Student: What are we working with?

Tutor: The target is a PqqD family protein from Vallitalea, and the binder is a nanobody, numbered sequentially along the chain shown.
Target sequence: MLITRKMGVIDRFEPEEEEYLLYDSNKNRIKILNKTGAYIWSLIPDNEFINVDDITNELNKKFDTQVGNEKIKEDAKLFVSDLIKGEVVVAREE
Starting binder sequence: QVQLVESGGGLVQAEGSLRLSCLVSGDVFLVDYMGWYRQAPGKQREFVARIEGDGPINYADSVRGRFTISKDNSKKTLYLQMGSLQPEDTAVYYCRLDAFWIYWGQGTQVTVSS

Predicted complex (target, then binder):
């Protein structure tokens, strides 16, 4: 599965609250990402498609956690699925 | 979709006790932490307590020793046991969950009368 950012979605970091705002102009909605969600968002370009598997691999490198690699991959895939359902990214088959 | 529903608020006399509950519904991703915040009239929302993963617990200085945060993963519920309540604890109490997105509940009112 390949993904890219949808046009009209704007991100902003709020340093005072340490919050990562995602404004979706298509739905006129603001959602707030935690640090992990913001990191995933930062891996998704607006000018090319990337493979979702690359995101899960970068998460494993980034966090070096006690959470098993299968759990991280599953949760990241569910989060990416949520981004697609929310229409903030565009998806296509490989 | 994830939803947080708080309950257990109400009117209580000073020195009384309440237990707040926060039920998490939906599929929860990798959880950074869960916690409680509160907002008194005319004030900014402030931190009360949090549990990071299954490990460290932190409290605001104003509630340390009086409030106890806990969770039950099997019931997908976060708790705040509040004791020795004072009028200054009067606020709307919000549940927060950090799991890629930040989720907030709608809040539950706690009113402590003197």
């Amino acid at each position: 599965m390949l993904i890219t950012r949808k046009m009209g979605v704007i991100d902003r970091f709020e340093p005072e609250e340490e919050e990562y705002l995602l404004y979706d102009s298509n739905k006129n909605r603001i959602k707030i990402l935690n640090k992990t969600g913001a990191y995933i968002w930062s891996l998704i370009p607006d000018n090319e498609f990337i493979n979702v598997d690359d995101i899960t691999n970068e998460l494993n490198k980034k966090f070096d956690t006690q959470v098993g690699n299968e759990k991280i991959k599953e949760d990241a895939k569910l989060f990416v699925s949520d981004l697609i359902k929310g229409e903030v990214v565009v998806a296509r088959e490989e | 979709q994830v939803q947080l529903v708080e309950s257990g608020g109400g009117l209580v006399q000073a020195e009384g006790s309440l237990r707040l509950s926060c039920l998490v519904s939906g599929d929860v991703f990798l959880v950074d932490y869960m916690g409680w915040y509160r907002q008194a009239p005319g004030k900014q929302r402030e931190f009360v307590a949090r549990i990071e993963g299954d490990g460290p617990i932190n409290y605001a200085d104003s509630v340390r020793g009086r409030f106890t945060i806990s969770k039950d993963n099997s019931k997908k519920t976060l708790y705040l046991q509040m004791g020795s309540l004072q009028p200054e604890d009067t606020a709307v109490y919000y549940c927060r969950l950090d799991a890629f997105w930040i989720y907030w509940g709608q809040g539950t009112q706690v009113t402590v009368s003197s």
The structures are computer models, and every effect on binding is likewise a computed estimate of the interface, not a laboratory result.

Student: The first trial pairs two mutations in the binder's CDR3, A99->S and I102->W. Would one anticipate this variant to bind the target less well than the running best, which is still the starting design?

Tutor: Yes, weaker binding is predicted, so the starting design stays. Binder I102 pairs backbone to backbone with target I32 and packs its side chain on I32, L33 and N34, while A99 has only a marginal contact with N34. The model finds no placement of the variant it can trust, so its new contacts can't be read. Tryptophan is much bulkier than isoleucine and may not fit against that strand, but the two mutations came together, so neither can be blamed alone.

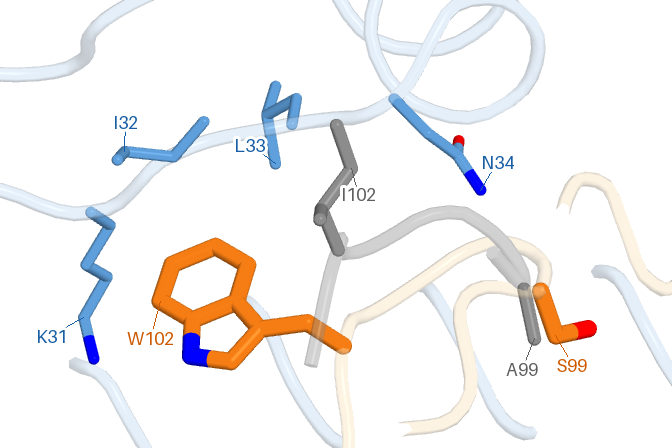
Binder mutations I102->W and A99->S near target residues K31, I32, L33 and N34, with the old side chains in gray, the new ones in orange and the target in blue. Each close-up shows one of several predicted models, with close polar atoms joined by dashes; the text counts only contacts that most of the models share.

Student: Next is D32->E, in CDR1. How does it look for binding?

Tutor: Promising: binding is predicted to improve, and E32 is carried forward. D32 hydrogen-bonds to target N34. E32 keeps that bond, adds one to target T36 and packs against T36 as well. Both side chains carry a negative charge, but glutamate is one carbon longer, and that extra reach is the likely reason for the gain.

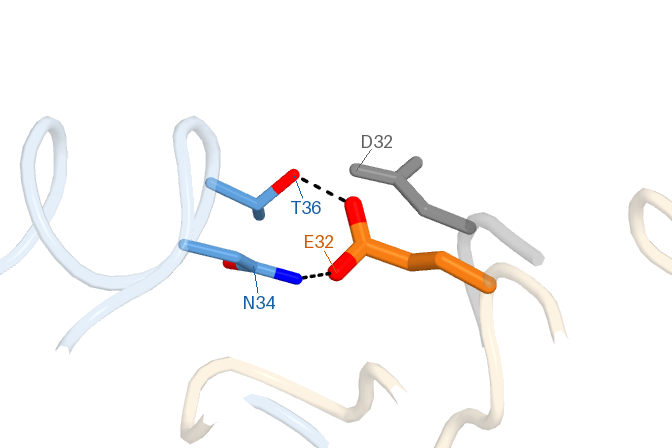
Binder mutation D32->E beside target residues N34 and T36.

Student: Now W101->N, in CDR3. Is it likely to hurt the interaction with the target?

Tutor: Yes, and badly, according to the prediction; W101 stays. That tryptophan covers target L22, K31, I32, L33, F79 and L83, and hydrogen-bonds to D82. With asparagine the model no longer settles on a reliable pose. Asparagine is small and polar and can't offer a broad aromatic surface to those greasy residues, which may be part of the reason.

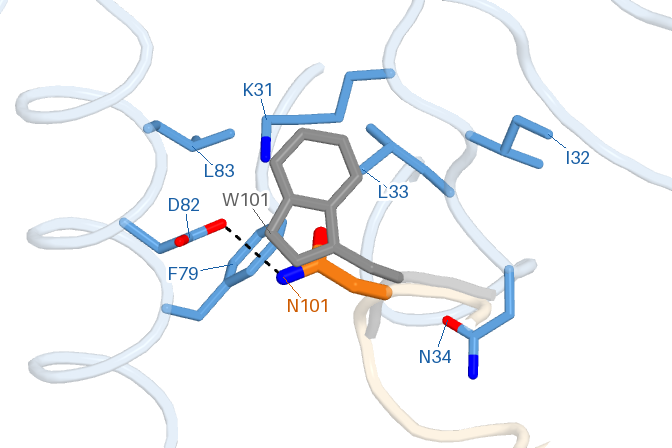
Binder mutation W101->N near target residues K31, I32, L33, N34, F79, D82 and L83.

Student: Evaluate D98->S together with I102->Y, both in CDR3: better binder, worse binder, or equivalent?

Tutor: A much worse binder, by prediction, so neither mutation is kept. Binder D98 packs on target N34. I102 packs on target E19, I32, L33 and N34 and holds its backbone pairing with I32. The variant has no dependable pose, so which of these contacts survive is unknown. Tyrosine is larger and more polar than isoleucine, which may suit this spot poorly, but the serine could equally be at fault.

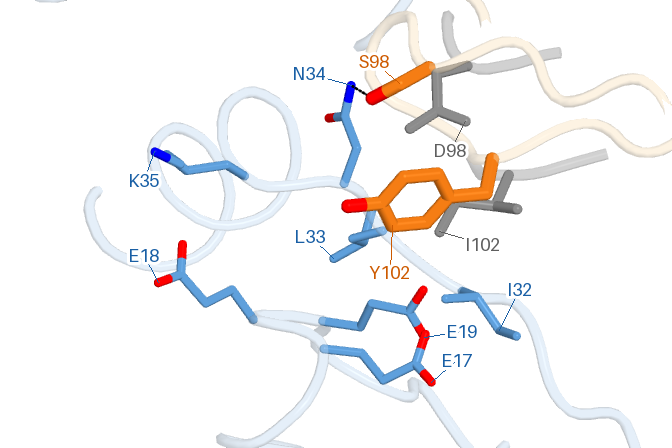
Binder mutations I102->Y and D98->S near target residues E17, E18, E19, I32, L33, N34 and K35.

Student: The next trial joins E52->T, in CDR2, with W101->T. Would one anticipate the variant to bind less well than the running best?

Tutor: No, comparable binding is predicted. With no gain to show, the running best is unchanged. E52 has no lasting contact with the target, before or after. At 101 the change looks drastic: threonine touches only target K31, and the hydrogen bond to D82 is gone along with most of the packing. The contacts don't explain why so little is lost. The result also warns against reading the asparagine trial as simply a matter of lost surface.

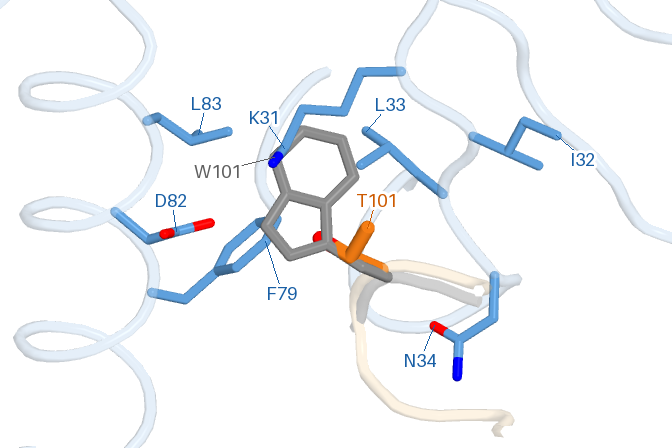
Binder mutation W101->T near target residues K31, I32, L33, N34, F79, D82 and L83.

Student: Back to CDR1 with E32->S. How does that look for binding?

Tutor: Poor; binding is predicted to weaken, and E32 stays. The glutamate's hydrogen bonds to target N34 and T36 disappear, as does its packing on T36, and serine makes no steady contact in their place. Serine is short and uncharged, so it probably can't reach across. Together with the earlier aspartate-to-glutamate trial, this suggests that length matters here.

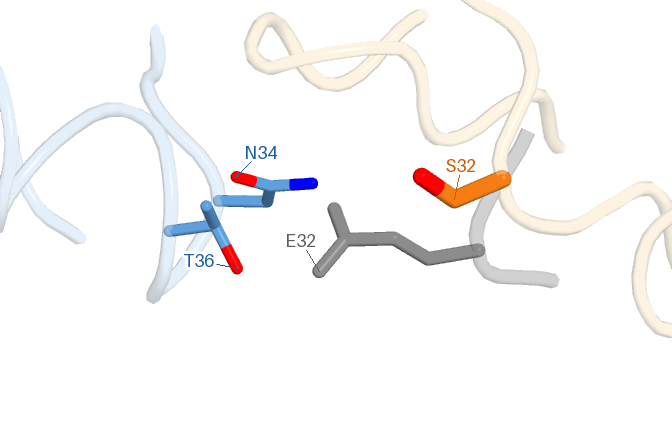
Binder mutation E32->S beside target residues N34 and T36.

Student: Then two CDR3 mutations together, A99->G and W101->Y. Are they likely to hurt the interaction?

Tutor: No, the pair is predicted to help, and both are carried forward. G99 now makes a hydrogen bond from its backbone to target N34, where A99 had only grazed that residue. Y101 gives up contacts with target L22 and I32, but still packs on K31, L33, F79 and L83, now touches D82 too, and keeps the hydrogen bond to D82. Tyrosine may be a more compact way to combine an aromatic ring with a polar tip, though the trial can't separate its share from the glycine's.

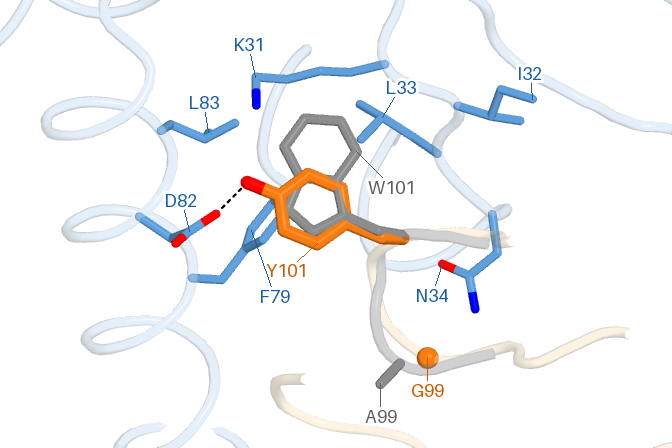
Binder mutations W101->Y and A99->G near target residues K31, I32, L33, N34, F79, D82 and L83.

Student: Evaluate F100->W, in CDR3: better, worse, or equivalent?

Tutor: Worse, by prediction, so F100 stays. Phenylalanine packs on target T36, G37, I40, D75 and F79, while its backbone pairs with the backbone of N34. Tryptophan keeps all of that and adds contacts with I72 and A76. More contacts, then, don't bring better predicted binding. The larger ring system is probably a strained fit in a space that phenylalanine already fills.

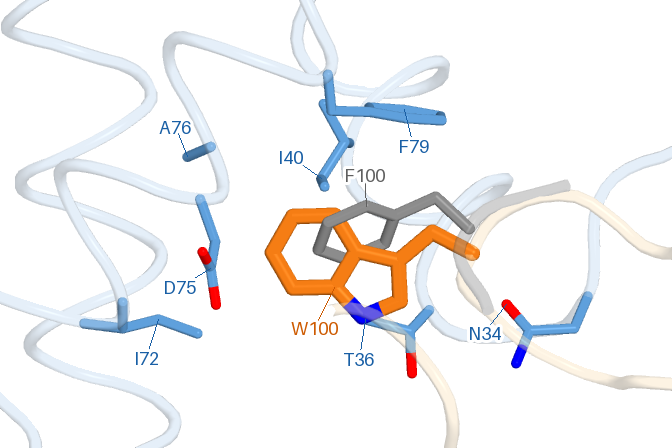
Binder mutation F100->W near target residues N34, T36, I40, I72, D75, A76 and F79.

Student: Next, F29->L in CDR1 with G99->L in CDR3. Would one anticipate weaker binding than the running best?

Tutor: Yes, far weaker binding is predicted, and both positions stay as they were. In the running best, F29 packs on target D82, and G99 makes its backbone hydrogen bond to target N34. The variant yields no pose worth reading. Leucine puts a bulky side chain where glycine has none, which might disturb the loop near N34, but the loss of the aromatic ring at 29 came in the same trial.

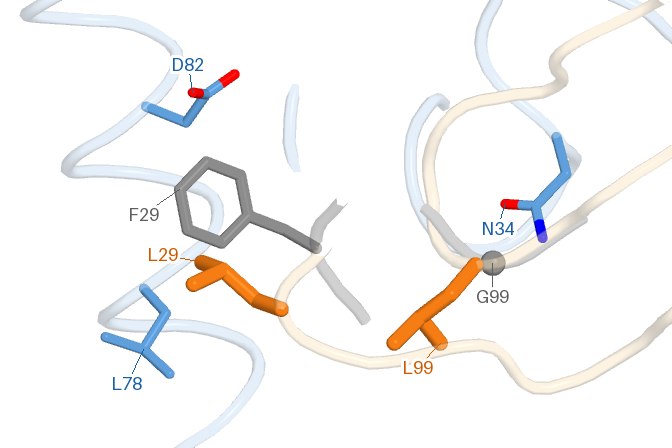
Binder mutations F29->L and G99->L near target residues N34, L78 and D82.

Student: How do L30->T, in CDR1, and Y101->P, in CDR3, look together?

Tutor: Poor; binding is predicted to fall sharply, so L30 and Y101 remain. L30 packs on target D75, L78 and F79. Y101 packs on K31, L33, F79, D82 and L83 and hydrogen-bonds to D82. The model can't place the variant with confidence. Proline has neither an aromatic ring nor a hydroxyl and it stiffens the backbone, so it is a plausible culprit, but the threonine isn't cleared.

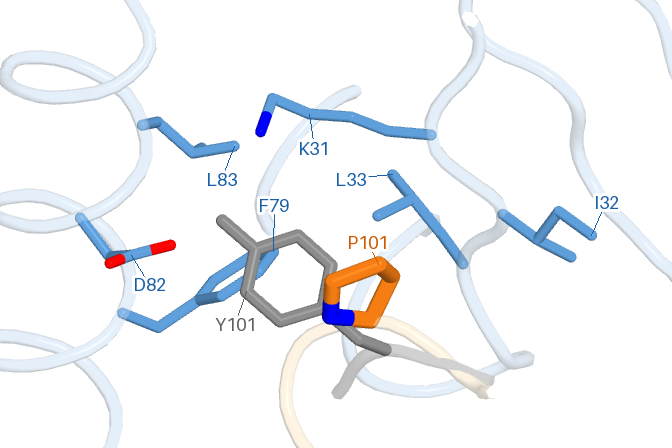
Binder mutation Y101->P, with the variant laid onto the earlier design's pose, near target residues K31, I32, L33, F79, D82 and L83.

Student: Here is Y101->M on its own. Is it likely to hurt the interaction with the target?

Tutor: Yes, severely, the prediction says, and tyrosine stays. This time the effect belongs to position 101 alone. Methionine is greasy and of fair size, yet the model loses its reliable pose. It has no hydroxyl with which to replace tyrosine's hydrogen bond to target D82, and that is a reasonable guess at the cause.

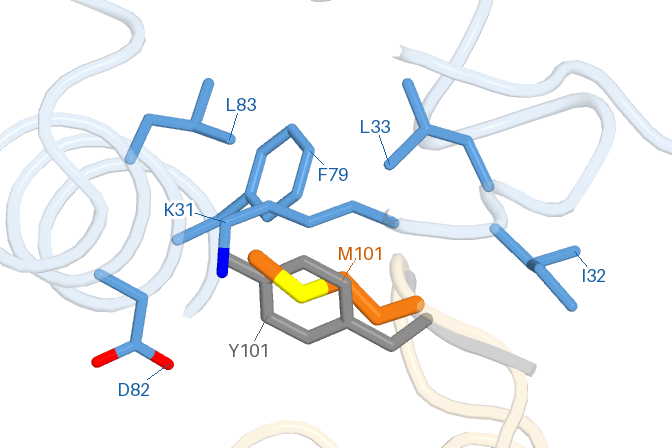
Binder mutation Y101->M near target residues K31, I32, L33, F79, D82 and L83.

Student: Evaluate Y101->P with I102->M, neighbors in CDR3: better, worse, or equivalent?

Tutor: Much worse, by prediction; neither is kept. Y101's contacts around target D82 are at stake again, along with I102's packing on target I32, L33 and N34 and its backbone pairing with I32. No trustworthy pose emerges to show what remains. Proline probably disrupts this stretch, as it lacks the backbone NH other residues have, but methionine's part can't be separated out.

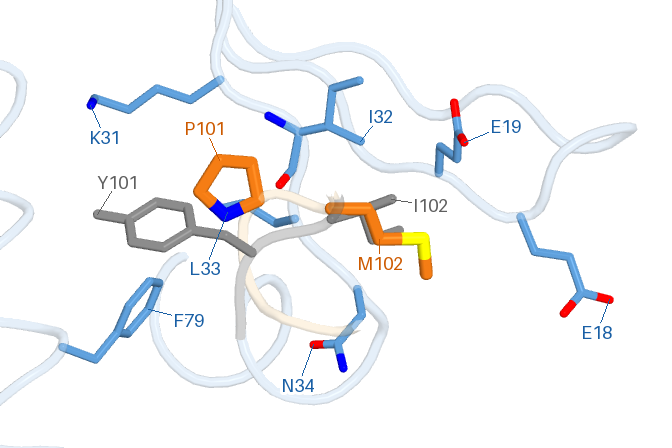
Binder mutations Y101->P and I102->M, with the variant laid onto the earlier design's pose, near target residues E18, E19, K31, I32, L33, N34 and F79.

Student: Now Y101->F, which removes only a hydroxyl. Would one anticipate the variant to bind less well?

Tutor: Yes, much less well, by prediction, so Y101 stays. Phenylalanine keeps the ring, which could in principle still pack on target K31, L33, F79 and L83, but the model finds no confident pose. Since the hydroxyl is the only thing removed, its hydrogen bond to target D82 is the likely loss. The puzzle is that threonine at 101 also lacked that bond and was predicted to cost little, though in an earlier background and alongside another mutation.

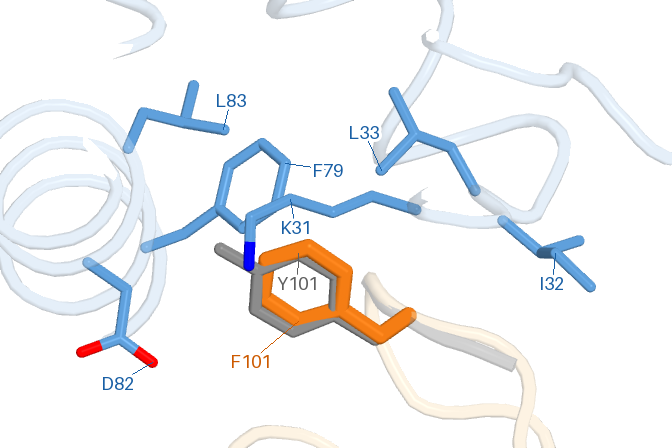
Binder mutation Y101->F near target residues K31, I32, L33, F79, D82 and L83.

Student: How does F100->L look for binding?

Tutor: Poor; weaker binding is predicted, and F100 is retained. Leucine keeps the backbone pairing with target N34 and the packing on T36, G37, I40 and F79, but loses contact with D75. Binder F29 picks up a contact with F79, which evidently doesn't make up for it. Leucine is smaller and has no flat ring, so it probably fills the space less well. Tryptophan was too much here; leucine seems too little.

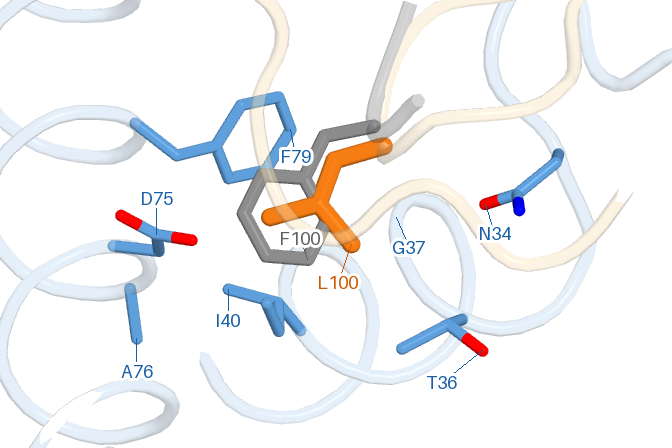
Binder mutation F100->L near target residues N34, T36, G37, I40, D75, A76 and F79.

Student: And F100->T with Y101->L, both in CDR3: are they likely to hurt the interaction?

Tutor: Yes, heavily, by prediction, and neither is adopted. Two neighboring aromatics go at once: F100, set against target T36, G37, I40, D75 and F79, and Y101, bonded to D82. The model offers no firm pose for the replacements. Losing both rings and the tyrosine hydroxyl plausibly leaves too little to hold the loop, but the trial doesn't say which loss matters more.

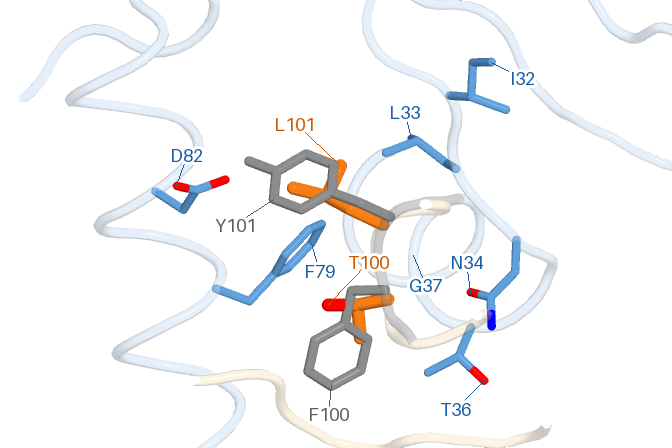
Binder mutations F100->T and Y101->L near target residues I32, L33, N34, T36, G37, F79 and D82.

Student: Evaluate F100->M with Y101->W: better binder, worse binder, or equivalent?

Tutor: A far worse binder, by prediction, so F100 and Y101 stay. Tryptophan at 101 had packed well and hydrogen-bonded to target D82 in earlier designs, so its return isn't an obvious fault. Methionine at 100 lacks the ring that packs on target T36, G37, I40, D75 and F79, which may weigh more. Without a confident pose, that remains a guess about a joint result.

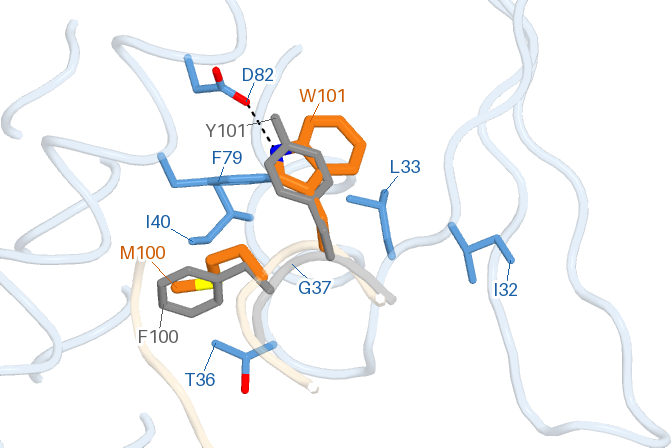
Binder mutations F100->M and Y101->W near target residues I32, L33, T36, G37, I40, F79 and D82.

Student: Next is L30->G, in CDR1. Would one anticipate weaker binding than the running best?

Tutor: No; better binding is predicted, and G30 is carried forward. On paper it looks like a loss: leucine packed on target D75, L78 and F79, while glycine has only a faint contact with D75. But binder F29 gains packing on F79. Removing the leucine side chain may make room for its aromatic neighbor to settle there.

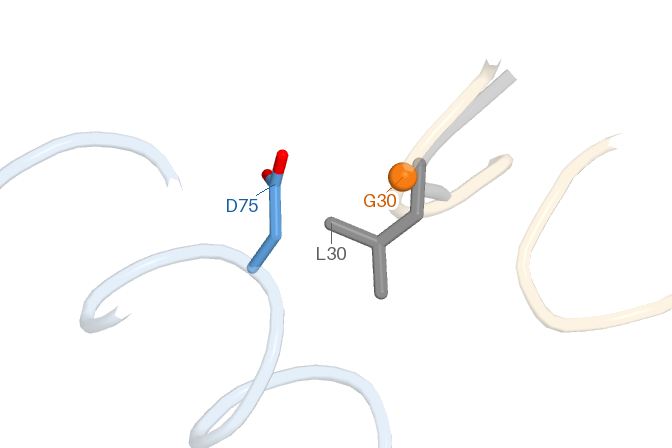
Binder mutation L30->G beside target residue D75, with the old binder laid onto the new pose.

Student: Then F29->Y in CDR1 with D98->N in CDR3. How do they look for binding?

Tutor: Promising: the pair is predicted to improve binding, and both are carried forward. Y29 packs on target L78, F79 and D82, just as F29 did, and N98 keeps D98's hydrogen bond to target N34. The listed contacts are therefore unchanged and don't explain the gain. Tyrosine adds a polar hydroxyl and asparagine removes a negative charge near an acidic target surface; either might help, but the trial can't say which.

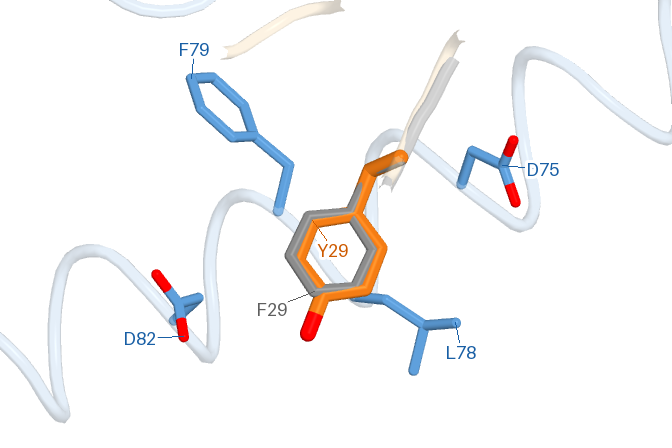
Binder mutation F29->Y near target residues D75, L78, F79 and D82.

Student: Which design comes out best overall?

Tutor: The last running best, which carries F29->Y, L30->G, D32->E, D98->N, A99->G and W101->Y. Its predicted binding is far better than the starting design's, and its modelled interface is a confident one.
Final binder sequence: QVQLVESGGGLVQAEGSLRLSCLVSGDVYGVEYMGWYRQAPGKQREFVARIEGDGPINYADSVRGRFTISKDNSKKTLYLQMGSLQPEDTAVYYCRLNGFYIYWGQGTQVTVSS

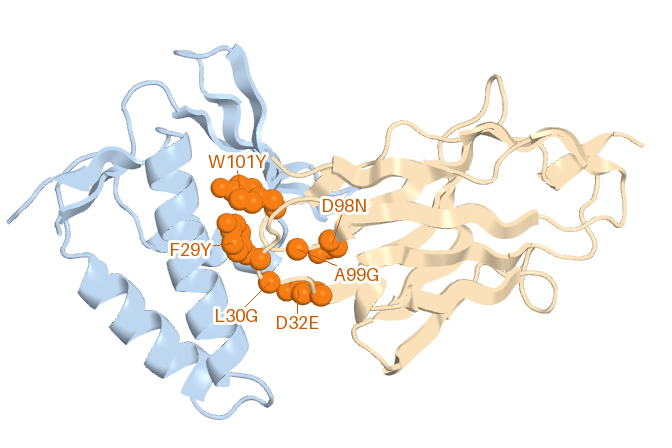
The whole final complex, with the target in pale blue, the binder in pale orange and the side chains that differ from the start as orange spheres.

Student: So what does this target want from a binder?

Tutor: The predictions favor a CDR3 that lies along target residues 31 to 34 and reaches the helix carrying D75, F79 and D82. At 100 they favor phenylalanine: tryptophan and leucine each did worse alone. At 101 they favor tyrosine, an aromatic ring with a hydroxyl for D82. Methionine and phenylalanine each failed there alone, and proline failed in both pairings, though the threonine result leaves some doubt about how essential that bond is.

At 102, keep isoleucine against I32, L33 and N34; tryptophan, tyrosine and methionine all did worse, but always with a partner mutation. Glycine at 99 and asparagine at 98 both bond to N34 in the final model, though their benefit was never isolated.

Student: And CDR1?

Tutor: At 32, the predictions favor a long acidic side chain that reaches N34 and T36; aspartate and serine, both shorter, were less favorable. At 30, glycine beats leucine, and its backbone hydrogen-bonds to D75 in the final model. At 29, an aromatic residue packs on L78, F79 and D82, with tyrosine's edge over phenylalanine still unproven. What to avoid, above all, is judging a mutation by its number of contacts: F100->W gained some and was predicted worse, while L30->G gave some up and was predicted better.